The surface that this antibody Fv covers on micrococcal nuclease from Flavobacterium consists mostly of short helices and loops, with aromatic side chains in the middle and charged ones around the rim. All structures and binding effects described here are computed, and none has been tested by experiment.

Target sequence: MKKNLLLLFLVFASVVSAQEATPTIENINSFEGKTITICEKVTGVHETKGENVILNFGKAYPNNAFSIIIFKRDREKFSYNPLEFLNEKTICITGTVIMYKGKPEIVIKYESEIVIK

Starting antibody: VH: DVQLQESGPSLVKPSQTLSLTCSVTGDTKNIIGWSWIRKFPGNRLEYMGYVLTNGDTDYNPSLKSRISITRDTSKNQYYLDLNSVTTEDTATYYCANWHGSYWGQGTLVTVSA VL: DIVLTQSPATLSVTPGNSVSLSCRASQSIGSYLHWYQQKSHESPRLLIKAASTRMSGIPSRFSGSGSGTDFTLSINSVETEDFGMYFCQQGYLRIPTFGGGTKLEIK

In silico complex, binder last:
């Protein structure tokens, strides 16, 4: 009874207080494989040869903390040009963190995954 | 649904400031910002600028430093100030949400001595 | 500045016929072109966003196509409520610009 009640209480306490630390530039590496929302200022923009949009966060490229990528097929459906509009804005991004060449990256497919703060 | 309504003077003298208000009602949860657009005689449209919900603004370079777009979020009101007007500023003025899916009815402002 | 050139300036059509309205950009704007309709005594109405995405509630007789510098708004079987002004708008830059408009009128 006490052991089962304590286990249930710890599970409740873990669920109630199990919100991970708020994702930031300083801790984003620890979120690999997780879907998060992170809010940061866009510090650089780049269009690849394939017309994909990359937004960089933190220090200037190549020392940026993480990036988002919007593939050509997805950016074409945006109501605005993310390369022009989002530069230097503070935005909140929802997506899954992957590691690409040792840096965190989030693939964005939909305009709704970006909220301007 | 969102409704917008422009209000302000219909007649302004040259060299004065044109001041308009956009009053917004309805659910603005998914609205990121508010725009001012004007239509000149002869059906030419000009995008004047916007204010985002976070307070960021961008202005049409052709309006130089004459334009200011501000907000009072407690009243759901958005303001246009256009300084030093001339007769060339005579137009119908519209407010709209940033994406352009909701528009006010427009208000005609005549600049005349 | 990005200049949008609409042609023709006026298009006269008998209801039931189909028309195409042209918008040309002075530089490539990708797919960031929007189409608005403005009927007499009404506010502009967004018809098509991002070159080809029809807005909710817009009749299927309206369609948009094109990318880069050349864009087209097509209206299949024009109806009497379709007469009015049509404007294209670039959303490529932070501050949009509009084309000069095409007046669609009854023949």
């Amino acid at each position: 009874m006490k052991k089962n009640l304590l286990l249930l209480f710890l599970v409740f306490a873990s669920v109630v207080s199990a919100q991970e630390a708020t994702p930031t530039i300083e801790n984003i590496n620890s979120f690999e494989g997780k879907t998060i929302t992170i809010c940061e200022k866009v510090t650089g923009v780049h269009e690849t040869k394939g017309e994909n949009v990359i937004l960089n966060f933190g220090k200037a490229y190549p020392n940026n903390a993480f990036s988002i990528i919007i593939f050509k097929r997805d950016r074409e459906k945006f109501s605005y040009n993310p390369l022009e509009f989002l530069n230097e804005k503070t935005i909140c991004i929802t997506g899954t963190v992957i590691m690409y060449k040792g840096k965190p990256e989030i693939v964005i497919k939909y305009e709704s995954e970006i909220v301007i703060k | 649904d969102v409704q917008l309504q422009e209000s302000g003077p219909s007649l302004v003298k040259p060299s004065q400031t044109l001041s308009l208000t956009c009053s917004v009602t309805g659910d603005t949860k998914n609205i990121i910002g508010w725009s001012w657009i004007r239509k000149f005689p002869g059906n030419r449209l000009e995008y004047m600028g916007y204010v985002l919900t976070n307070g960021d603004t961008d202005y049409n370079p052709s309006l130089k430093s004459r334009i200011s777009i501000t907000r009072d979020t407690s009243k759901n009101q958005y303001y246009l100030d256009l300084n030093s007007v001339t007769t060339e500023d005579t137009a119908t003025y519209y407010c709209a949400n940033w994406h352009g899916s909701y528009w006010g009815q427009g208000t005609l402002v005549t600049v005349s001595a | 500045d990005i200049v949008l050139t609409q042609s023709p300036a006026t298009l006269s059509v008998t209801p039931g016929n189909s028309v195409s309205l042209s918008c040309r950009a002075s530089q490539s704007i990708g797919s960031y072109l929007h189409w608005y309709q403005q009927k007499s005594h009404e506010s502009p109405r967004l018809l098509i966003k991002a070159a080809s995405t029809r807005m909710s509630g817009i009749p299927s007789r309206f369609s948009g196509s094109g990318s880069g510098t050349d864009f087209t708004l097509s209206i299949n079987s024009v109806e009497t409520e379709d007469f009015g002004m049509y404007f294209c708008q670039q959303g490529y830059l932070r501050i949009p610009t509009f084309g000069g408009g095409t007046k669609l009128e009854i023949k």

Numbering runs sequentially along each chain. Antibody residues are marked heavy or light, and unmarked residues belong to the target. Each mutant is compared with the parent sequence, meaning the best design so far.

## Mutant 1

Heavy His99Asn/light Tyr32Thr would impair recognition of the target. True?

Prediction: True, recognition is expected to be severely impaired.

In the parent, heavy His99 hydrogen-bonds to Ser79 and Glu111. Light Tyr32 hydrogen-bonds to Arg75 and lies against Phe78, Tyr80, Asn81 and Pro82. The smaller replacements probably cannot span these contacts, but the mutant has no reliable modelled complex, and neither substitution can be blamed alone.

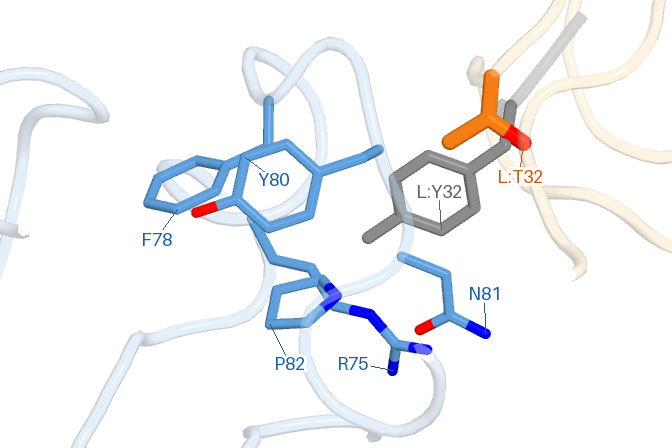
Light Tyr32Thr is shown with the old side chain gray, the new one orange, and target Arg75, Phe78, Tyr80, Asn81 and Pro82 blue. The close-ups each come from a single predicted structure, whose polar contacts are dashed; only those that persist from model to model count as bonds in the text.

## Mutant 2

If the parent sequence acquires light Ser31Asn/light Leu93Lys, which direction does binding move?

Prediction: Upward, most likely. Both substitutions are carried forward.

Light Leu93 in CDR-L3 only grazes Glu84, whereas lysine rests against it and forms a salt bridge. Light position 31 hydrogen-bonds to the Glu76 backbone with either side chain. The new charge pair is therefore the likelier source of the gain, although it is not tested alone.

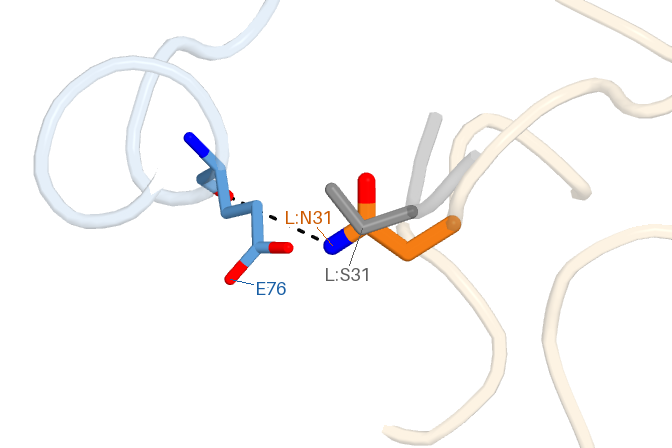
Light Ser31Asn is shown beside target Glu76.

## Mutant 3

How would you characterise the binding outcome of heavy Leu52Asp/light Asn31Ser/light Gly91Ala?

Prediction: Essentially unchanged binding is expected, so the parent stays.

Heavy position 52 trades nonpolar contact with Phe85 for a salt bridge to Lys89. Light Ser31 keeps the bond to Glu76, and light Ala91 gains a backbone-to-backbone hydrogen bond with Asn81, which glycine hardly reaches. Gains and losses may cancel.

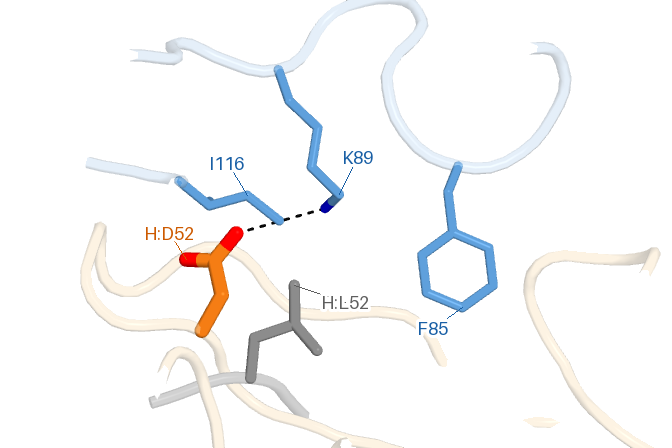
Heavy Leu52Asp is shown with target Phe85, Lys89 and Ile116.

## Mutant 4

How would you summarise the binding consequence of light Gly30Lys?

Prediction: Computed binding is about the same, and the parent is retained.

Light Gly30 in CDR-L1 has no stable target contact. Lysine forms salt bridges with Glu47 and Glu51 but also lies against positively charged Arg75. That repulsion, together with the cost of stripping water from charges, may offset the attraction.

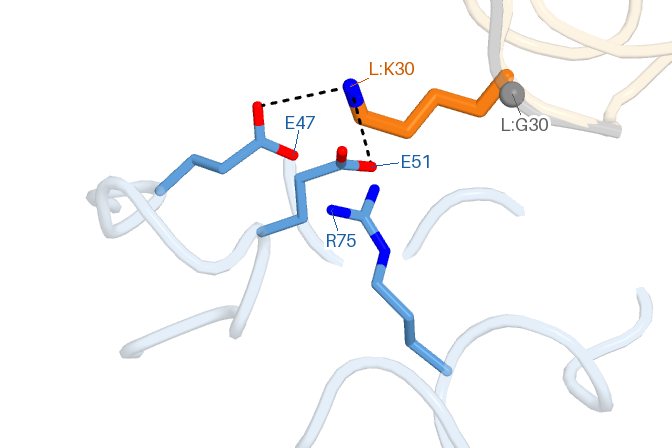
Light Gly30Lys is shown with target Glu47, Glu51 and Arg75.

## Mutant 5

Would swapping the parent sequence for the heavy Leu52Asp mutant improve our hit?

Prediction: No, it is a predicted setback and is dropped.

Aspartate in CDR-H2 again pairs with Lys89 at the expense of leucine's contact with Phe85. A salt bridge seems a poor replacement for nonpolar cover on this ring. By comparison, the light substitutions in Mutant 3 appear to compensate for this loss.

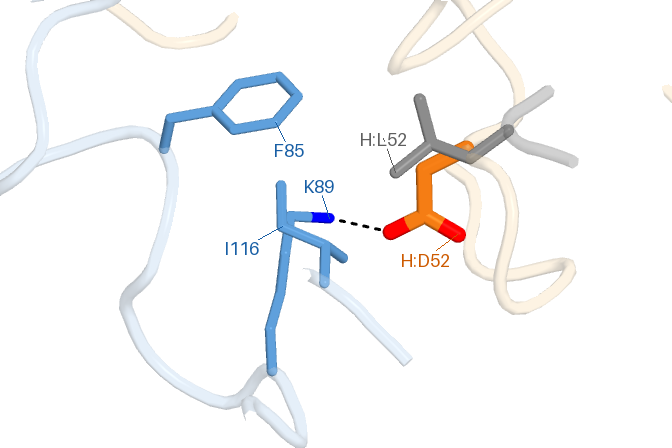
Heavy Leu52Asp appears beside target Phe85, Lys89 and Ile116.

## Mutant 6

Is light Asn31Ser/light Lys93Gly worth synthesizing if the goal is tighter binding?

Prediction: No, it is expected to bind far worse.

Light Gly93 cannot form the salt bridge and scarcely meets Glu84, while light Ser31 here loses its hold on Glu76. Because serine makes that bond in other designs, the loss of lysine, perhaps with added loop flexibility from glycine, is the stronger suspect.

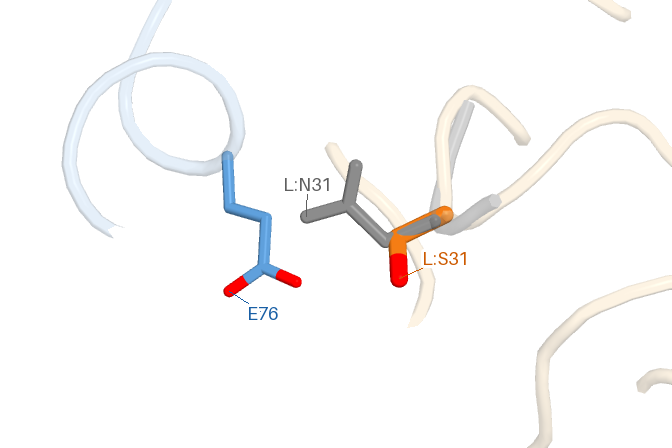
Light Asn31Ser is shown beside target Glu76.

## Mutant 7

Heavy Asn54Leu/light Tyr92Arg would impair recognition of the target. True?

Prediction: True, modelled recognition suffers greatly.

In the parent, heavy Asn54 hydrogen-bonds to the Lys117 backbone, which a leucine side chain cannot do. Light Tyr92 hydrogen-bonds to Glu47 and holds Asn81 through packing and a backbone bond. Arginine may fit this spot poorly, but the mutant cannot be placed reliably on the target, so the cause stays open.

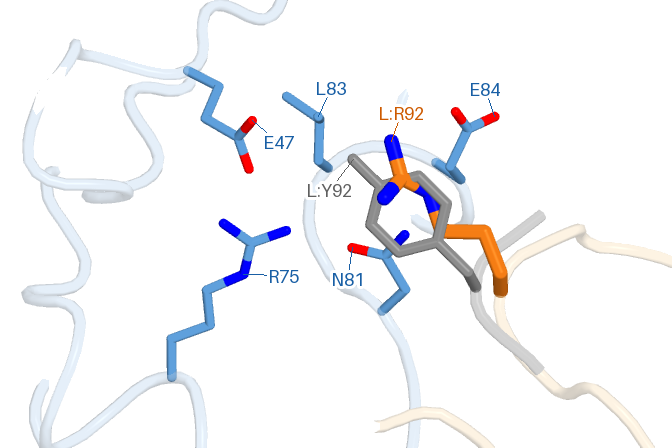
Light Tyr92Arg is shown with target Glu47, Arg75, Asn81 and Glu84.

## Mutant 8

Suppose the parent sequence acquires heavy Thr53Asn/light Gly30Lys/light Gly91Ala. Which way does binding move?

Prediction: Most likely upward. All three substitutions join the parent sequence.

Heavy position 53 makes no lasting target contact before or after. Light Lys30 reaches Glu47 and Glu51, still close to Arg75, and light Ala91 adds the backbone bond to Asn81. Alanine may steady CDR-L3, being less flexible than glycine. Light Gly30Lys alone changes little in Mutant 4, so its companions probably contribute, but their shares are unresolved.

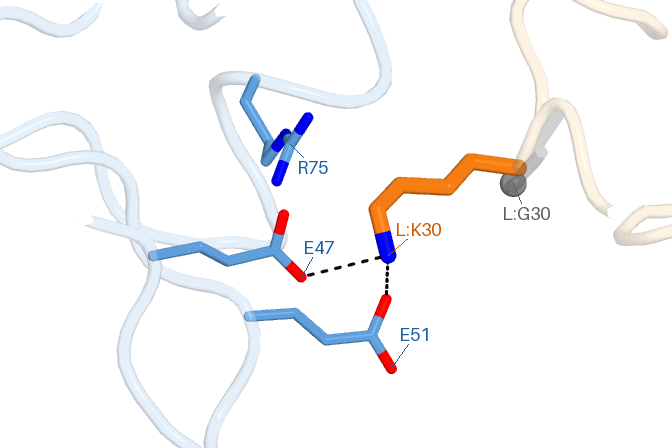
Light Gly30Lys appears beside target Glu47, Glu51 and Arg75.

## Mutant 9

How would you characterise binding after heavy Leu52Glu?

Prediction: Greatly impaired binding is expected.

Glutamate pairs with Lys89 but gives up leucine's contacts with Phe85 and Ile116, and heavy His99 loses its bond to Glu111. As with aspartate, an acid seems ill suited to this nonpolar patch, even with longer reach.

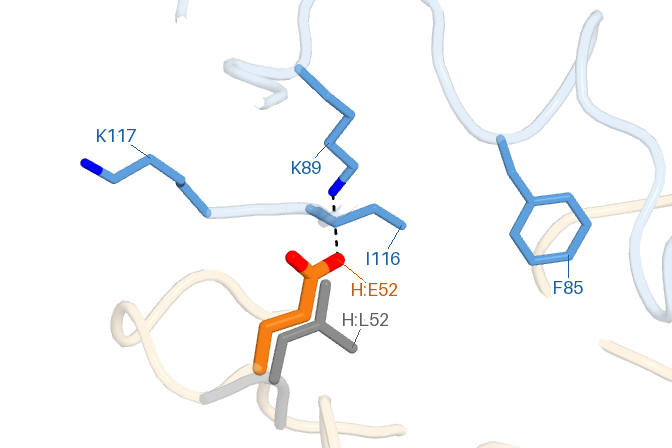
Heavy Leu52Glu is shown with target Phe85, Lys89, Ile116 and Lys117.

## Mutant 10

In brief, what does heavy Asn54Phe/heavy Asp56Glu do to binding?

Prediction: Modelled binding is reduced.

Heavy Phe54 still touches Lys117 but lacks asparagine's hydrogen bond to its backbone. Heavy Glu56 lies against Lys89 without the salt bridge that aspartate makes. Either loss could matter, and the second shows that keeping a charge need not preserve its pairing.

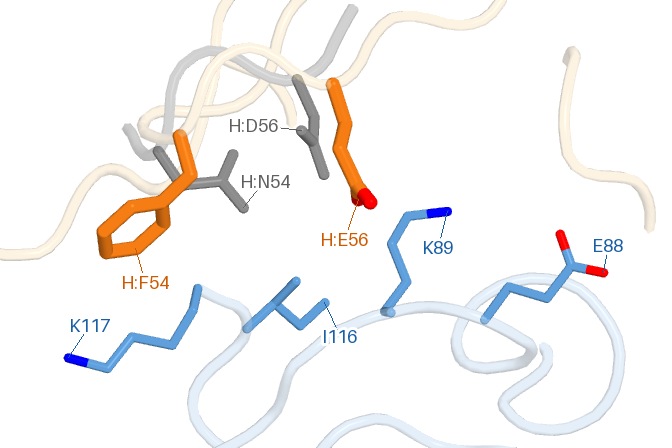
Heavy Asn54Phe/heavy Asp56Glu is shown with target Glu88, Lys89, Ile116 and Lys117.

## Mutant 11

Would replacing the parent sequence with the heavy Tyr50Phe mutant improve our hit?

Prediction: No, a large setback is predicted.

Both rings contact Phe85, so the local contacts do not explain the drop. Elsewhere, heavy Leu52 leaves Ile116, light Tyr32 leaves Phe78, and light Ala91 loses its bond to Asn81. The tyrosine hydroxyl may help organise the binding site indirectly.

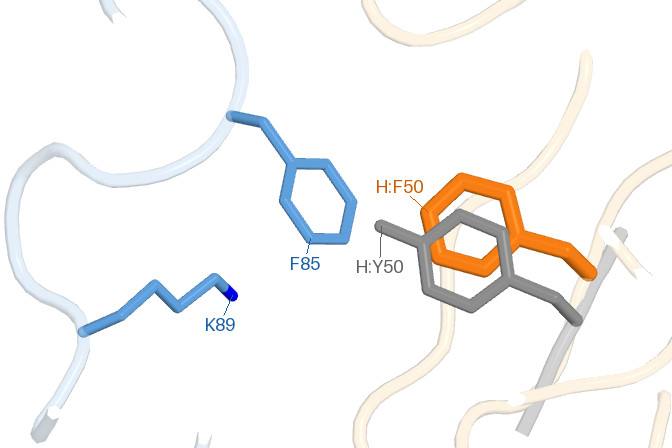
Heavy Tyr50Phe is shown with target Phe85 and Lys89.

## Mutant 12

For tighter binding, is light Tyr32Ile/light Tyr92Glu worth making?

Prediction: No, it probably binds worse.

Light Ile32 retains Tyr80 and Asn81 but loses tyrosine's hydrogen bonding to Arg75 and its contact with Phe78 and Pro82. Light Glu92 still touches and hydrogen-bonds to Asn81, although neighbouring light Ala91 loses its bond there. The reduced coverage at light position 32 plausibly contributes, but the substitutions are not separated.

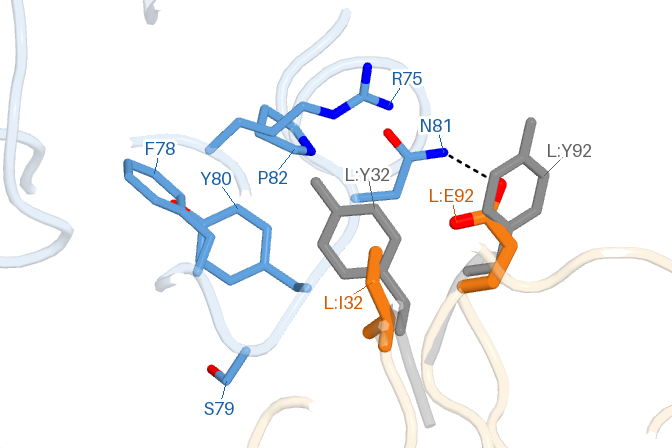
Light Tyr32Ile/light Tyr92Glu is shown with target Arg75 and Phe78 through Pro82.

## Mutant 13

Heavy Ile32Val/light Asn31Asp/light Tyr32Ser would impair recognition. True?

Prediction: True, computed recognition falls steeply.

No dependable bound arrangement emerges. In the parent, heavy Ile32 only brushes Phe85 and Ile116, light Asn31 sits against Glu76, and light Tyr32 reaches from Arg75 to Pro82. Aspartate might repel Glu76, and serine is probably too small to replace the ring.

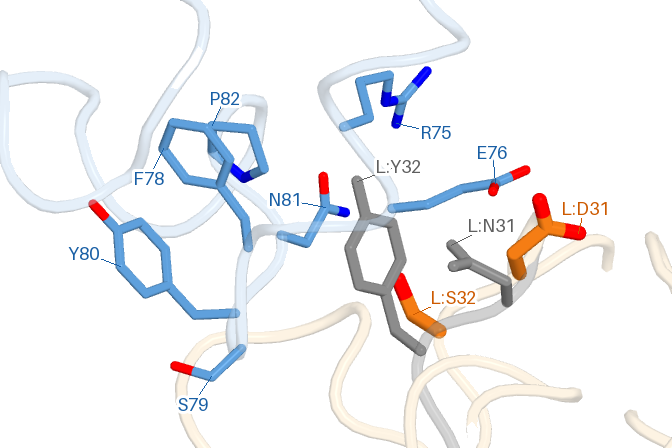
Light Asn31Asp/light Tyr32Ser is shown with target Arg75, Glu76 and Phe78 through Pro82.

## Mutant 14

If the parent sequence takes on heavy His99Gly/light Tyr92Pro, where does binding go?

Prediction: Sharply downward, most likely.

Glycine removes the CDR-H3 side chain that bonds to Ser79 and Glu111. Proline removes the aromatic ring lying on Asn81 and may distort the backbone that bonds to it. Both explanations are inferred from the parent, since the mutant yields no trustworthy complex.

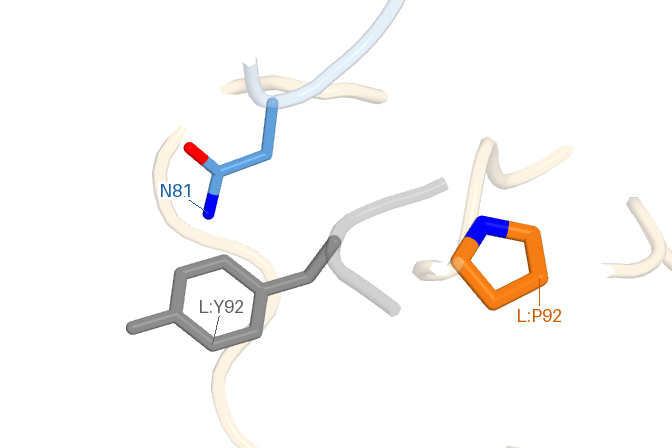
Light Tyr92Pro is shown beside target Asn81.

## Mutant 15

How would you characterise the binding outcome of light Asn31Ser alone?

Prediction: Improved binding is expected, and serine returns to the parent sequence.

Both residues touch Glu76 and hydrogen-bond to its backbone. The visible gain is nearby, where light Ala50 now meets Lys77, perhaps because the smaller serine allows a closer approach. This also supports light Lys93 as the useful change in Mutant 2, though the surrounding sequence differs.

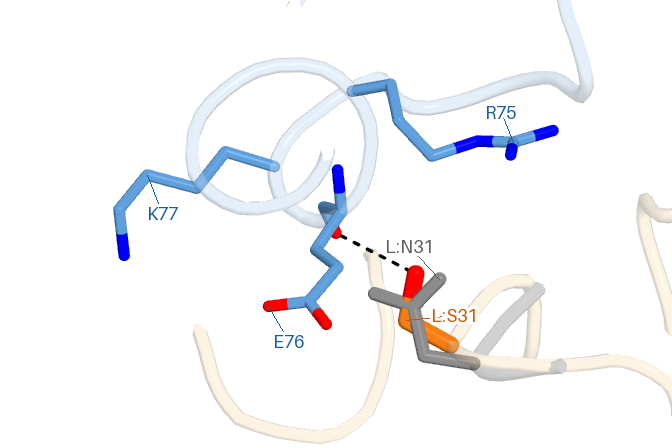
Light Asn31Ser is shown with target Arg75, Glu76 and Lys77.

## Mutant 16

How would you summarise the effect of heavy Asp56Gly/light Tyr32Ile?

Prediction: Modelled binding is greatly reduced, and the parent stays.

Heavy Gly56 forfeits the salt bridge to Lys89, while light Ile32 again keeps only Tyr80 and Asn81. Light Ala91 also loses its bond to Asn81, and light Arg94 lets go of Phe85 and Asn87. Weakening both chains' contacts at once may explain the size of the drop.

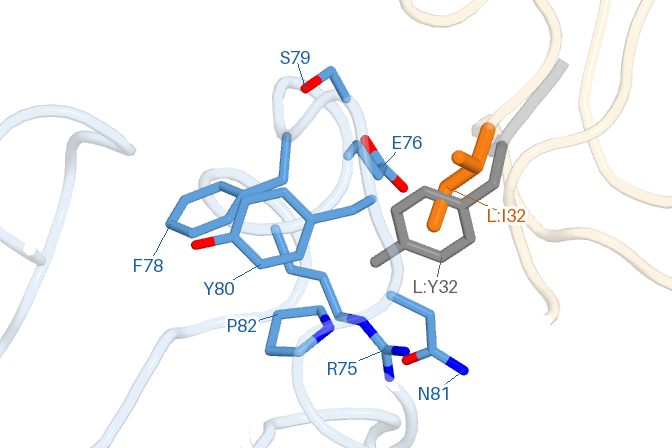
Light Tyr32Ile is shown with target Arg75, Glu76 and Phe78 through Pro82.

## What the predictions favor

The best design overall is Mutant 15, predicted to bind far better than the starting antibody. It differs from the start by heavy Thr53Asn/light Gly30Lys/light Gly91Ala/light Leu93Lys.

Final antibody: VH: DVQLQESGPSLVKPSQTLSLTCSVTGDTKNIIGWSWIRKFPGNRLEYMGYVLNNGDTDYNPSLKSRISITRDTSKNQYYLDLNSVTTEDTATYYCANWHGSYWGQGTLVTVSA VL: DIVLTQSPATLSVTPGNSVSLSCRASQSIKSYLHWYQQKSHESPRLLIKAASTRMSGIPSRFSGSGSGTDFTLSINSVETEDFGMYFCQQAYKRIPTFGGGTKLEIK

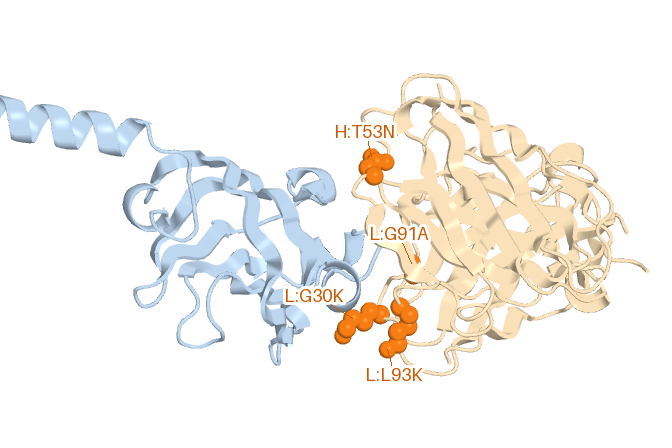
The final complex is shown with the target pale blue, the antibody pale orange, and side chains that differ from the start as orange spheres.

At the centre, the predictions favor aromatic and nonpolar cover: heavy Tyr50, heavy Leu52 and heavy Trp98 around Phe85, light Tyr32 across Arg75 to Pro82, and light Tyr92 on Asn81. Around these, they favor hydrogen bonds from heavy His99 to Ser79 and Glu111, heavy Asn54 to Lys117, a small light Ser31 to Glu76, and the light Ala91 backbone to Asn81. At the rim, they favor light Lys93 opposite Glu84 and heavy Asp56 opposite Lys89, while light Lys30 is accepted without a clear benefit of its own. Many of these preferences rest on combined substitutions, and that for heavy Trw98 on contacts alone.

The predictions argue against acids at heavy position 52, removing the hydroxyl of heavy Tyr50, and combinations that shrink light Tyr32 or heavy His99 or replace light Tyr92. They favor a new salt bridge only where the existing nonpolar cover is largely preserved.